# Designing a minibinder for a Kitasatospora carrier domain

The target is a carrier domain-containing protein from Kitasatospora, possibly just one domain of it.

Target sequence: MPESALPAAELPTTALPAAELPAVEPVAPEPVDPEPVDPEPVDPGVRERIRRGVEEVLPRVLGVQLADIPANACFFDDYGLTSSGIVDLVLDIEETLAIQVDVEHLVIDDIRTVDSLTDYVVGHHVDED

The site runs along a helix bearing Ser83, Ser84, Val87, Leu91 and several acidic residues, then through a loop around Val103 and Glu104 to Ile108. A helical binder of 64 residues meets it with its second and third helices and the loop between them.

Starting binder: NRIEELFKLFEEAERKGIKFSETIKRMLEKAKRMYYKIKSSEMIEFIYNALQEILEMYKEEINN

This is the structural model for those sequences.
């Protein structure tokens, strides 16, 4: 009770103007590096297999045929992917590919297009054997 | 916590005999697993919204 009555203990950190990192945007915008880094040089065959699995799942989740989904279409803006659709999408990908997707670091930008979703899954999957 | 209250509401609803489709049952279980793993507060909001969408689908049955 006392601690929960003071979830405020977390609150004071509302002054954790994380956005405010005490005055810094020191270099946050490294305008050059889109992400050259983690050279997770993925085996091309693995990426292709994951992409095919993603493409197999999308028509059912979005309610359209695959041929009607341009490779660069935004799932939210162009096809209205819903919040529950995101849950369904992750579930179906795991089942179709027989993998587990680690969602710990998943953000919305990872789910916008076929390419971004494929890249996320490539970097964050574990085979379910 | 609002999300955990929704999980309890759905569990109680099922115990009271409300029939969720198999797809919805799988989504509820997956959403719960995602909720406990996800660190992004933005994604946590999407989990909440997903549960609200499901709640809206079954609102009439739950209120009976």
């Amino acid at each position: 009770m006392p601690e929960s009555a003071l979830p405020a203990a977390e609150l004071p950190t509302t002054a954790l103007p994380a956005a405010e990192l005490p005055a810094v945007e020191p270099v946050a915008p490294e305008p050059v590096d889109p992400e050259p880094v983690d050279p997770e040089p993925v085996d091309p065959g693995v990426r292709e297999r994951i992409r095919r699995g993603v493409e197999e799942v999308l028509p059912r989740v979005l309610g359209v045929q695959l041929a009607d989904i341009p490779a660069n279409a935004c799932f939210f803006d162009d096809y209205g992917l819903t919040s529950s659709g995101i849950v369904d999408l992750v579930l179906d990908i795991e089942e179709t590919l027989a993998i587990q997707v680690d969602v710990e670091h998943l953000v919305i930008d990872d789910i916008r297009t076929v390419d971004s979703l494929t890249d996320y899954v490539v970097g964050h999957h574990v085979d379910e054997d | 916590n609002r999300i955990e209250e929704l999980f309890k509401l759905f569990e109680e609803a099922e115990r009271k005999g409300i029939k969720f489709s198999e797809t919805i049952k799988r989504m509820l279980e997956k959403a719960k697993r995602m909720y406990y793993k996800i660190k992004s507060s933005e994604m946590i909001e999407f989990i909440y919204n997903a549960l609200q969408e499901i709640l809206e689908m079954y609102k009439e049955e739950i209120n009976n």

All structures and outcomes here are computed, not measured, so real binding may differ. Each candidate is built on and compared with the working design, the best so far. Changes are always to the binder, and residues numbered above 64 always belong to the target.

## The helices and their connecting loop

What does Phe46→Asn + Ala50→Gln do?

Result: The predicted effect is strongly negative. Phe46 originally rests against Ser83, Ile86 and Ile108, and Ala50 against Ser83 and Ser84, but this candidate has no reliable placement on the target. Losing a hydrophobic ring, crowding a tight spot, or both could be responsible.

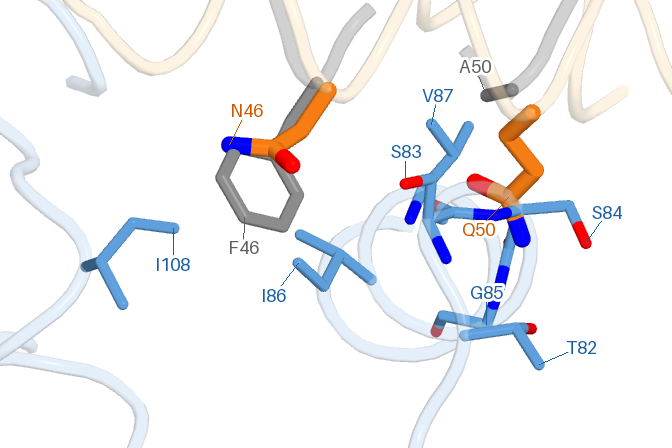
Phe46→Asn + Ala50→Gln, overlaid on the earlier pose near target Ser83, Ser84, Ile86 and Ile108, with old side chains gray, new ones orange and target residues blue. In every panel, a dashed line is a polar contact in that particular model; the text follows the consensus of the predictions, so the two can differ.

How does Ala31→Val + Ala50→Arg fare?

Result: Computed binding goes down sharply. Both alanines lie against the target helix, Ala31 at Val87 and Ala50 at the serines. With larger side chains the binding pose becomes uncertain, perhaps because the helices cannot approach as closely.

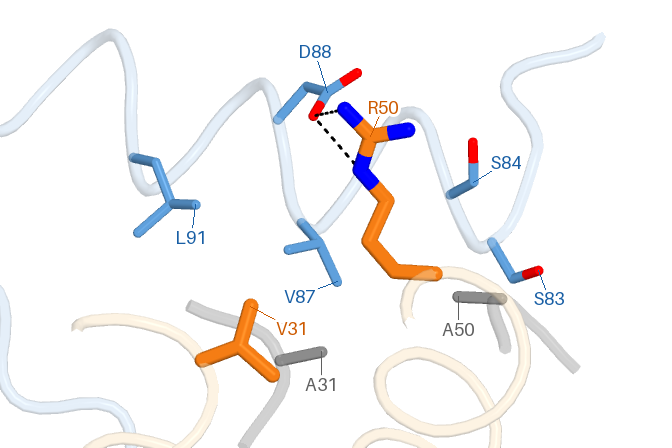
Ala31→Val + Ala50→Arg near target Ser83, Ser84 and Val87.

What follows from Glu29→Lys + Lys39→Arg + Phe46→Val + Tyr58→Phe?

Result: The combination is computed to be unfavorable. Val46 keeps Ser83 and Ile86 but misses Ile108, and Arg39 lacks the lysine's backbone hydrogen bond to Glu104. Binder Lys30 leaves Val87 and gains salt bridges to Asp88 and Asp92, while Arg26 loses its bridge to Glu95. Positions 29 and 58 make no lasting contact, and no single change can be blamed.

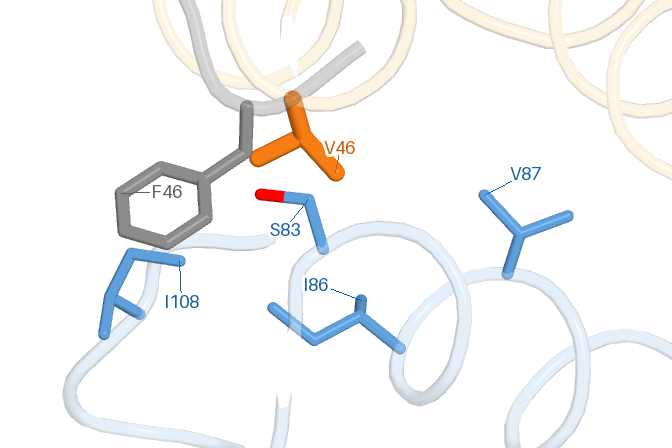
Phe46→Val beside target Ser83, Ile86 and Ile108.

What about Glu29→Lys + Ile38→Val + Lys39→Arg + Asn49→Lys?

Result: This set is predicted to be very damaging. Val38 still touches Val103, Arg39 keeps the backbone bond and adds a salt bridge to Glu104, and positions 29 and 49 remain peripheral. Only the contact of Ala31 with Val87 disappears, which hardly explains the drop.

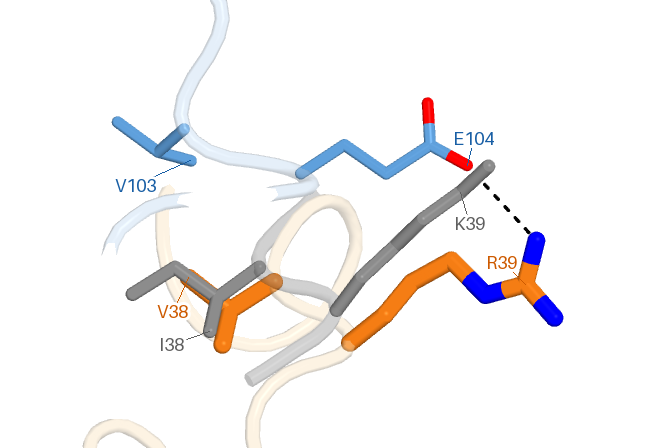
Ile38→Val + Lys39→Arg at target Val103 and Glu104, with the old binder overlaid on the new pose.

## Around the target serines and Glu104

How does the interface respond to Asn49→Ser + Glu53→Asp?

Result: Computed binding falls steeply. Position 49 only grazes Ser83 either way. Glu53 hydrogen-bonds to both the side chain and backbone of Ser84, whereas Asp53 makes neither bond. Aspartate has the same charge but is one carbon shorter, so reach probably matters.

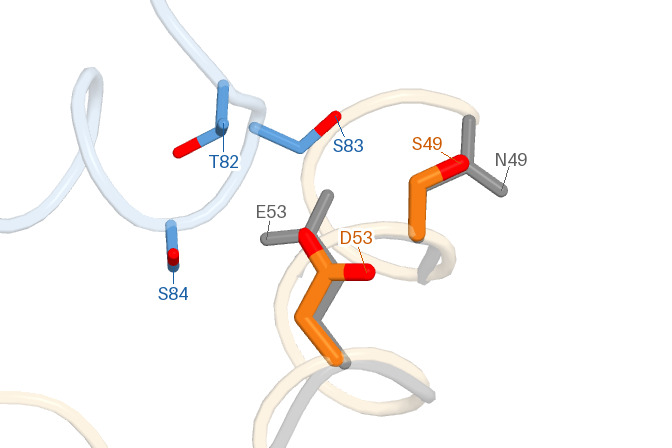
Asn49→Ser + Glu53→Asp beside target Thr82, Ser83 and Ser84.

What happens with Ala31→Ser + Lys37→Arg + Glu42→Gln + Glu53→Pro?

Result: The predicted effect is heavily negative. No dependable pose remains to show contacts. Proline cannot reproduce the bonds from Glu53 to Ser84 and tends to disrupt helices, making it a suspect, though the changes facing Val87, Val103 and Ile108 may contribute.

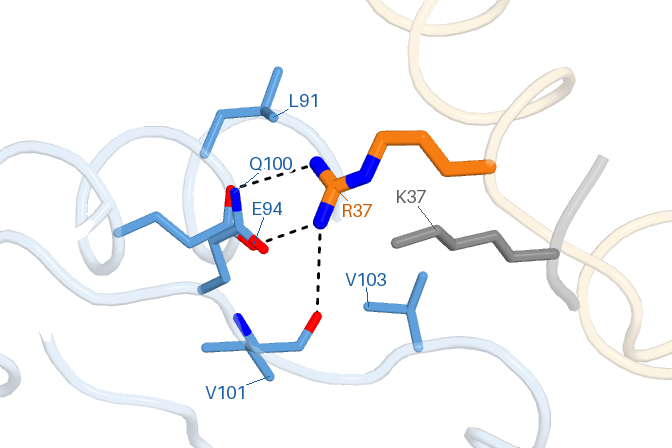
Lys37→Arg near target Glu94, Val101 and Val103.

Where does Lys37→Ala + Lys39→Glu + Glu42→Pro + Ala50→Leu lead?

Result: It is computed to be highly unfavorable. The binder finds no settled position, and several causes are plausible. Glu39 puts a negative charge where lysine met Glu104, proline replaces a helical residue touching Ile108, and Leu50 adds bulk against the serines.

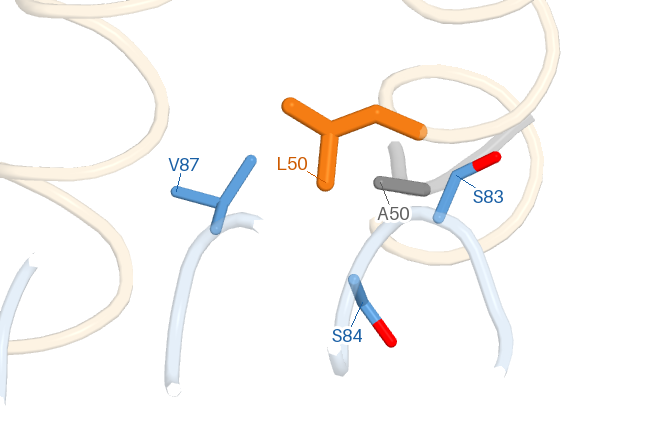
Ala50→Leu facing target Ser83, Ser84 and Val87.

What is the effect of Arg26→Tyr + Ser40→Leu + Glu42→Asp + Glu53→Met?

Result: Computed binding drops a long way, leaving the pose in doubt. Tyrosine cannot form the salt bridge that Arg26 makes to Glu95, and methionine lacks the carboxylate that holds Ser84. The effects of the changes near Leu106 and Ile108 cannot be separated from these.

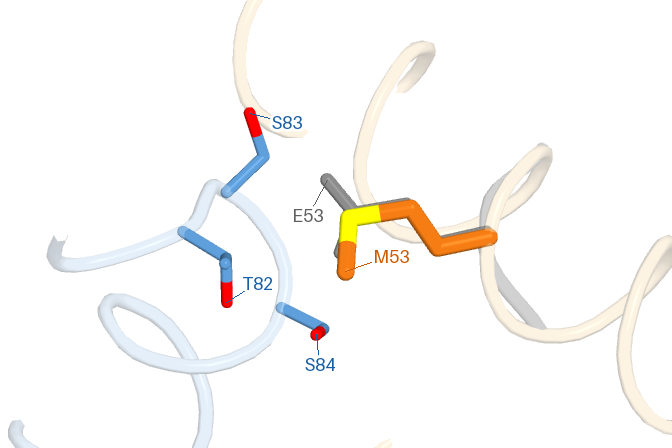
Glu53→Met, overlaid on the earlier pose beside target Ser83 and Ser84.

And Lys30→Arg + Glu53→Met?

Result: The pair is predicted to be severely damaging. Again the complex cannot be placed with confidence. Lys30 lies across Val87 and Leu91 and pairs with Glu94. Arginine at least preserves its charge, so losing the Ser84 bonds seems the likelier cause.

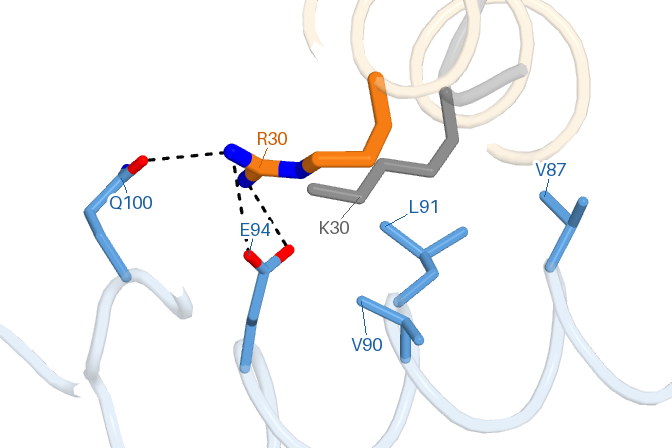
Lys30→Arg near target Val87, Leu91 and Glu94.

What comes of Lys37→Ser + Lys39→Arg?

Result: The predicted effect is positive, and this becomes the working design. Ser37, like the lysine before it, only brushes the target loop. Arg39 retains the backbone hydrogen bond and adds a salt bridge to Glu104, a good match for its broad, positively charged tip. That may explain the gain, but Arg39 also appears in two poorer candidates, so context matters.

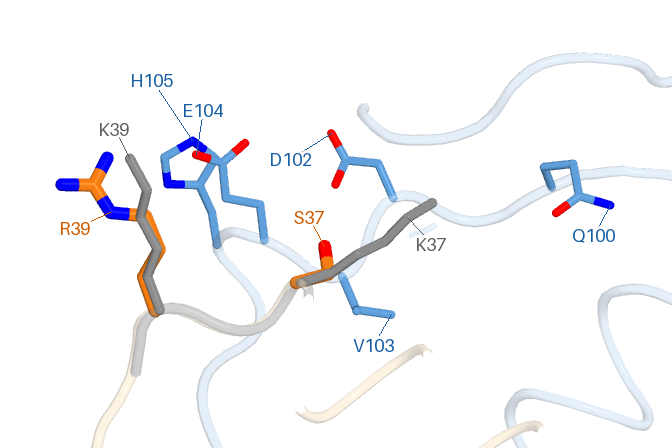
Lys37→Ser + Lys39→Arg along target Asp102, Val103 and Glu104.

## Across Val87 and Leu91

How does Lys30→His + Phe46→Ala + Ile47→Val + Glu53→Ser compare?

Result: Computed binding goes down greatly, and no trustworthy pose emerges. All four side chains become shorter. That probably thins the packing on Val87, Leu91 and Ile86 while putting Ser84 out of reach.

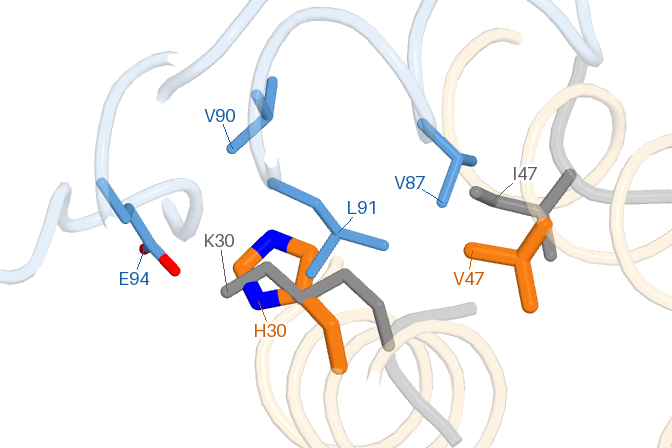
Lys30→His + Ile47→Val near target Val87, Leu91 and Glu94.

What does Glu11→Asp + Thr23→Lys + Lys30→Met + Phe46→Val bring?

Result: These changes are predicted to be advantageous, and all four enter the working design. Met30 gives up the Glu94 salt bridge but covers Val90 as well as Val87 and Leu91, a hydrophobic patch suited to methionine. Binder Arg33 now pairs with Glu94 and hydrogen-bonds to the Val101 backbone.

Where Thr23 had no steady partner, Lys23 touches Leu91 and bridges to Asp88 and Asp92, despite lying near the target's positive Arg60. Val46 loses Ile108, Ala31 loses Val87, and Asp11 stays off the interface. The gain belongs to the set as a whole.

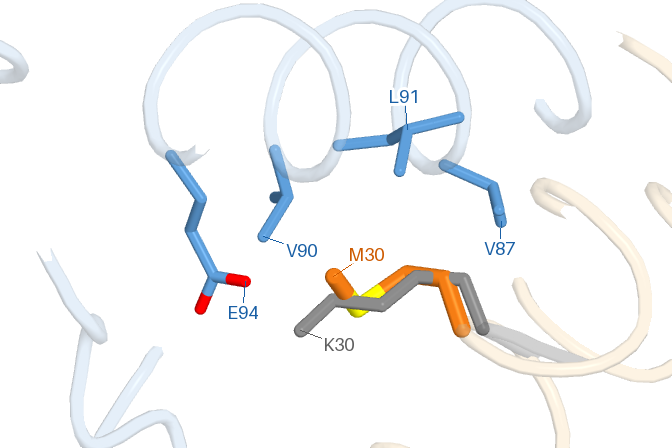
Lys30→Met against target Val87, Val90, Leu91 and Glu94.

## The rim and the second helix

Does Phe20→Met + Asn49→Tyr alter anything?

Result: The pair is predicted to be tolerated, without a gain, and is not kept. Position 20 stays off the target, and Tyr49 skims Ser83 just as asparagine does. Lys23 loses Leu91 and Asp92, and Val46 loses Ile86, at no evident cost.

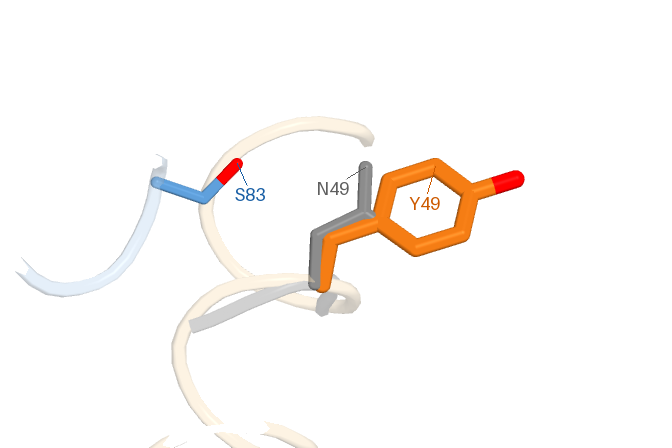
Asn49→Tyr beside target Ser83.

What of Ala13→Ile + Asn49→Tyr?

Result: Computed binding stays about level, so the working design stands. Position 13 has no steady target contact, and the tyrosine ring again finds little to hold. Lys23 moves away from target Arg60 without apparent benefit.

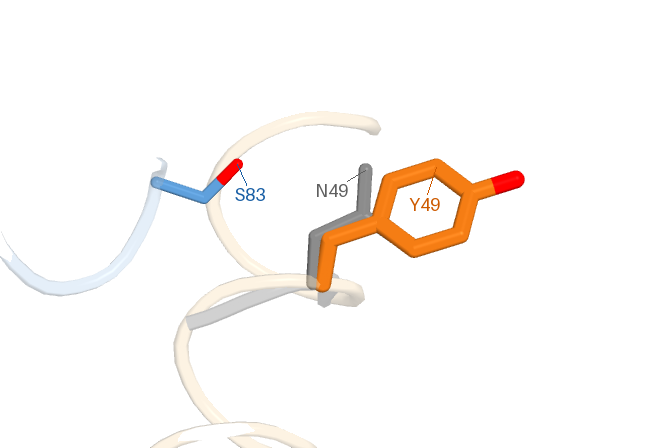
Asn49→Tyr next to target Ser83.

How does Ile38→Val + Lys59→Leu turn out?

Result: The predicted effect is neutral, and neither change is adopted. Valine keeps the isoleucine's hydrophobic contact with Val103, while position 59 is off the interface. Lys23 drifts from target Arg60 and Leu91. Val38 is thus unlikely to be the sole cause of its earlier candidate's drop.

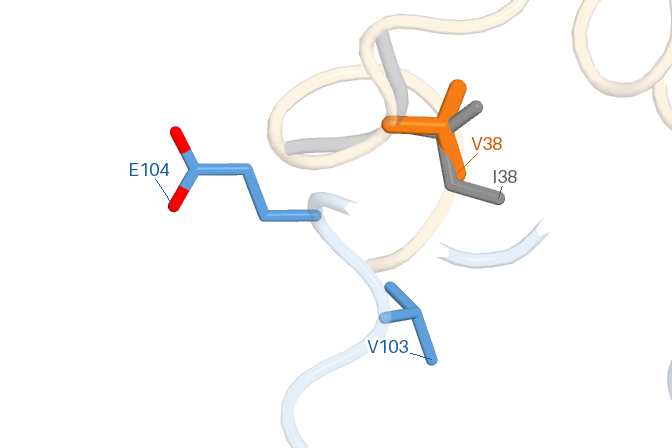
Ile38→Val at target Val103 and Glu104, with the old binder overlaid on the new pose.

What happens with Met30→Arg + Glu42→Tyr?

Result: The pair is computed to be unfavorable. Arg30 keeps Leu91, pairs with Glu94 and takes the Val101 backbone bond from Arg33, but abandons Val87 and Val90. Tyr42 touches Ile108 as glutamate does. Ala31 regains Val87 and Lys23 loses Leu91. Trading hydrophobic cover for polar contacts that Arg33 already supplies may be the cost.

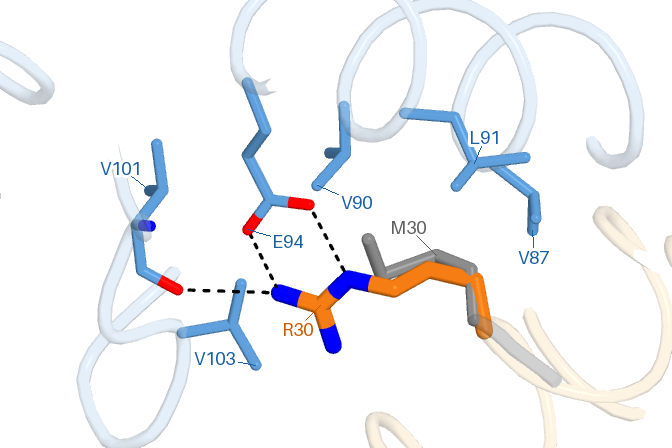
Met30→Arg among target Val87, Val90, Leu91, Glu94 and Val101.

What does Phe20→Met + Glu22→Ser do?

Result: Computed binding is essentially unchanged, and the working design stays. Neither position holds a target contact before or after. Lys23 again slips from target Arg60 and Leu91, suggesting that those contacts matter little.

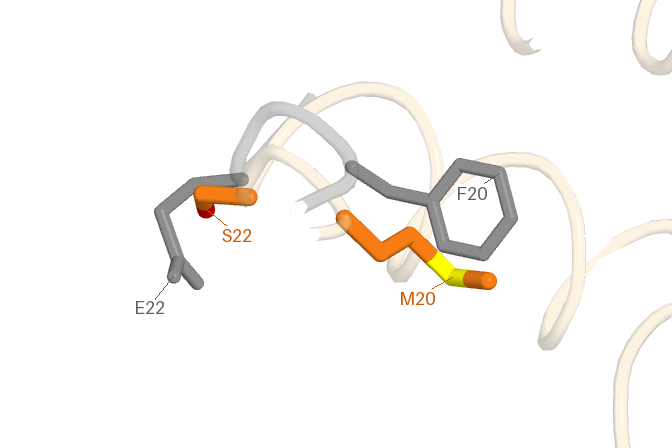
Phe20→Met + Glu22→Ser, with no target residue close enough to draw.

## What the target wants

The best design overall carries Glu11→Asp + Thr23→Lys + Lys30→Met + Lys37→Ser + Lys39→Arg + Phe46→Val. It is predicted to bind better than the start, with a confidently modelled interface.

Final binder: NRIEELFKLFDEAERKGIKFSEKIKRMLEMAKRMYYSIRSSEMIEVIYNALQEILEMYKEEINN

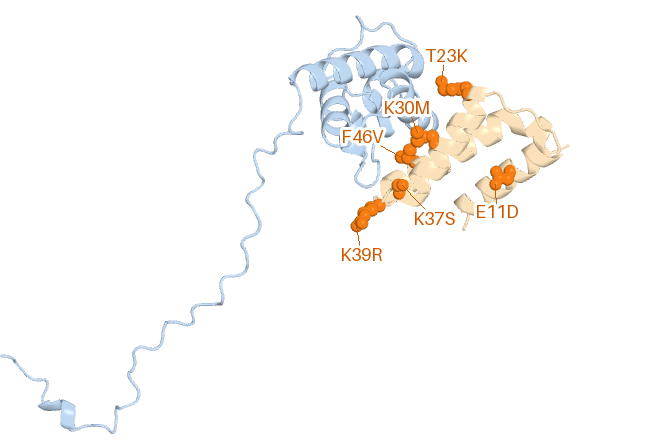
The final complex, with the target pale blue, the binder pale orange and changed side chains as orange spheres.

The predictions favor a hydrophobic center. Binder Met30 and Met34 cover Val87 and Val90, Met27 lies on Ser84 and Asp88, Ile38 meets Val103, Met43 reaches Leu106 through Ile108 and Ile111, and Val46 touches Ile86. Around this center, they favor positive side chains facing the target's acids: Lys23 at Asp88 and Asp92, Arg26 at Glu95, Arg33 at Glu94 and Arg39 at Glu104.

At the target serines, they favor a small residue at binder position 50 and glutamate at 53. Every candidate that enlarges Ala50 or replaces Glu53 is predicted to bind far worse, although each carries other changes too. The predictions also argue, less directly, against proline in the third helix and arginine at position 30, while the changes tried at binder positions 13, 20, 22 and 59 offer no computed gain.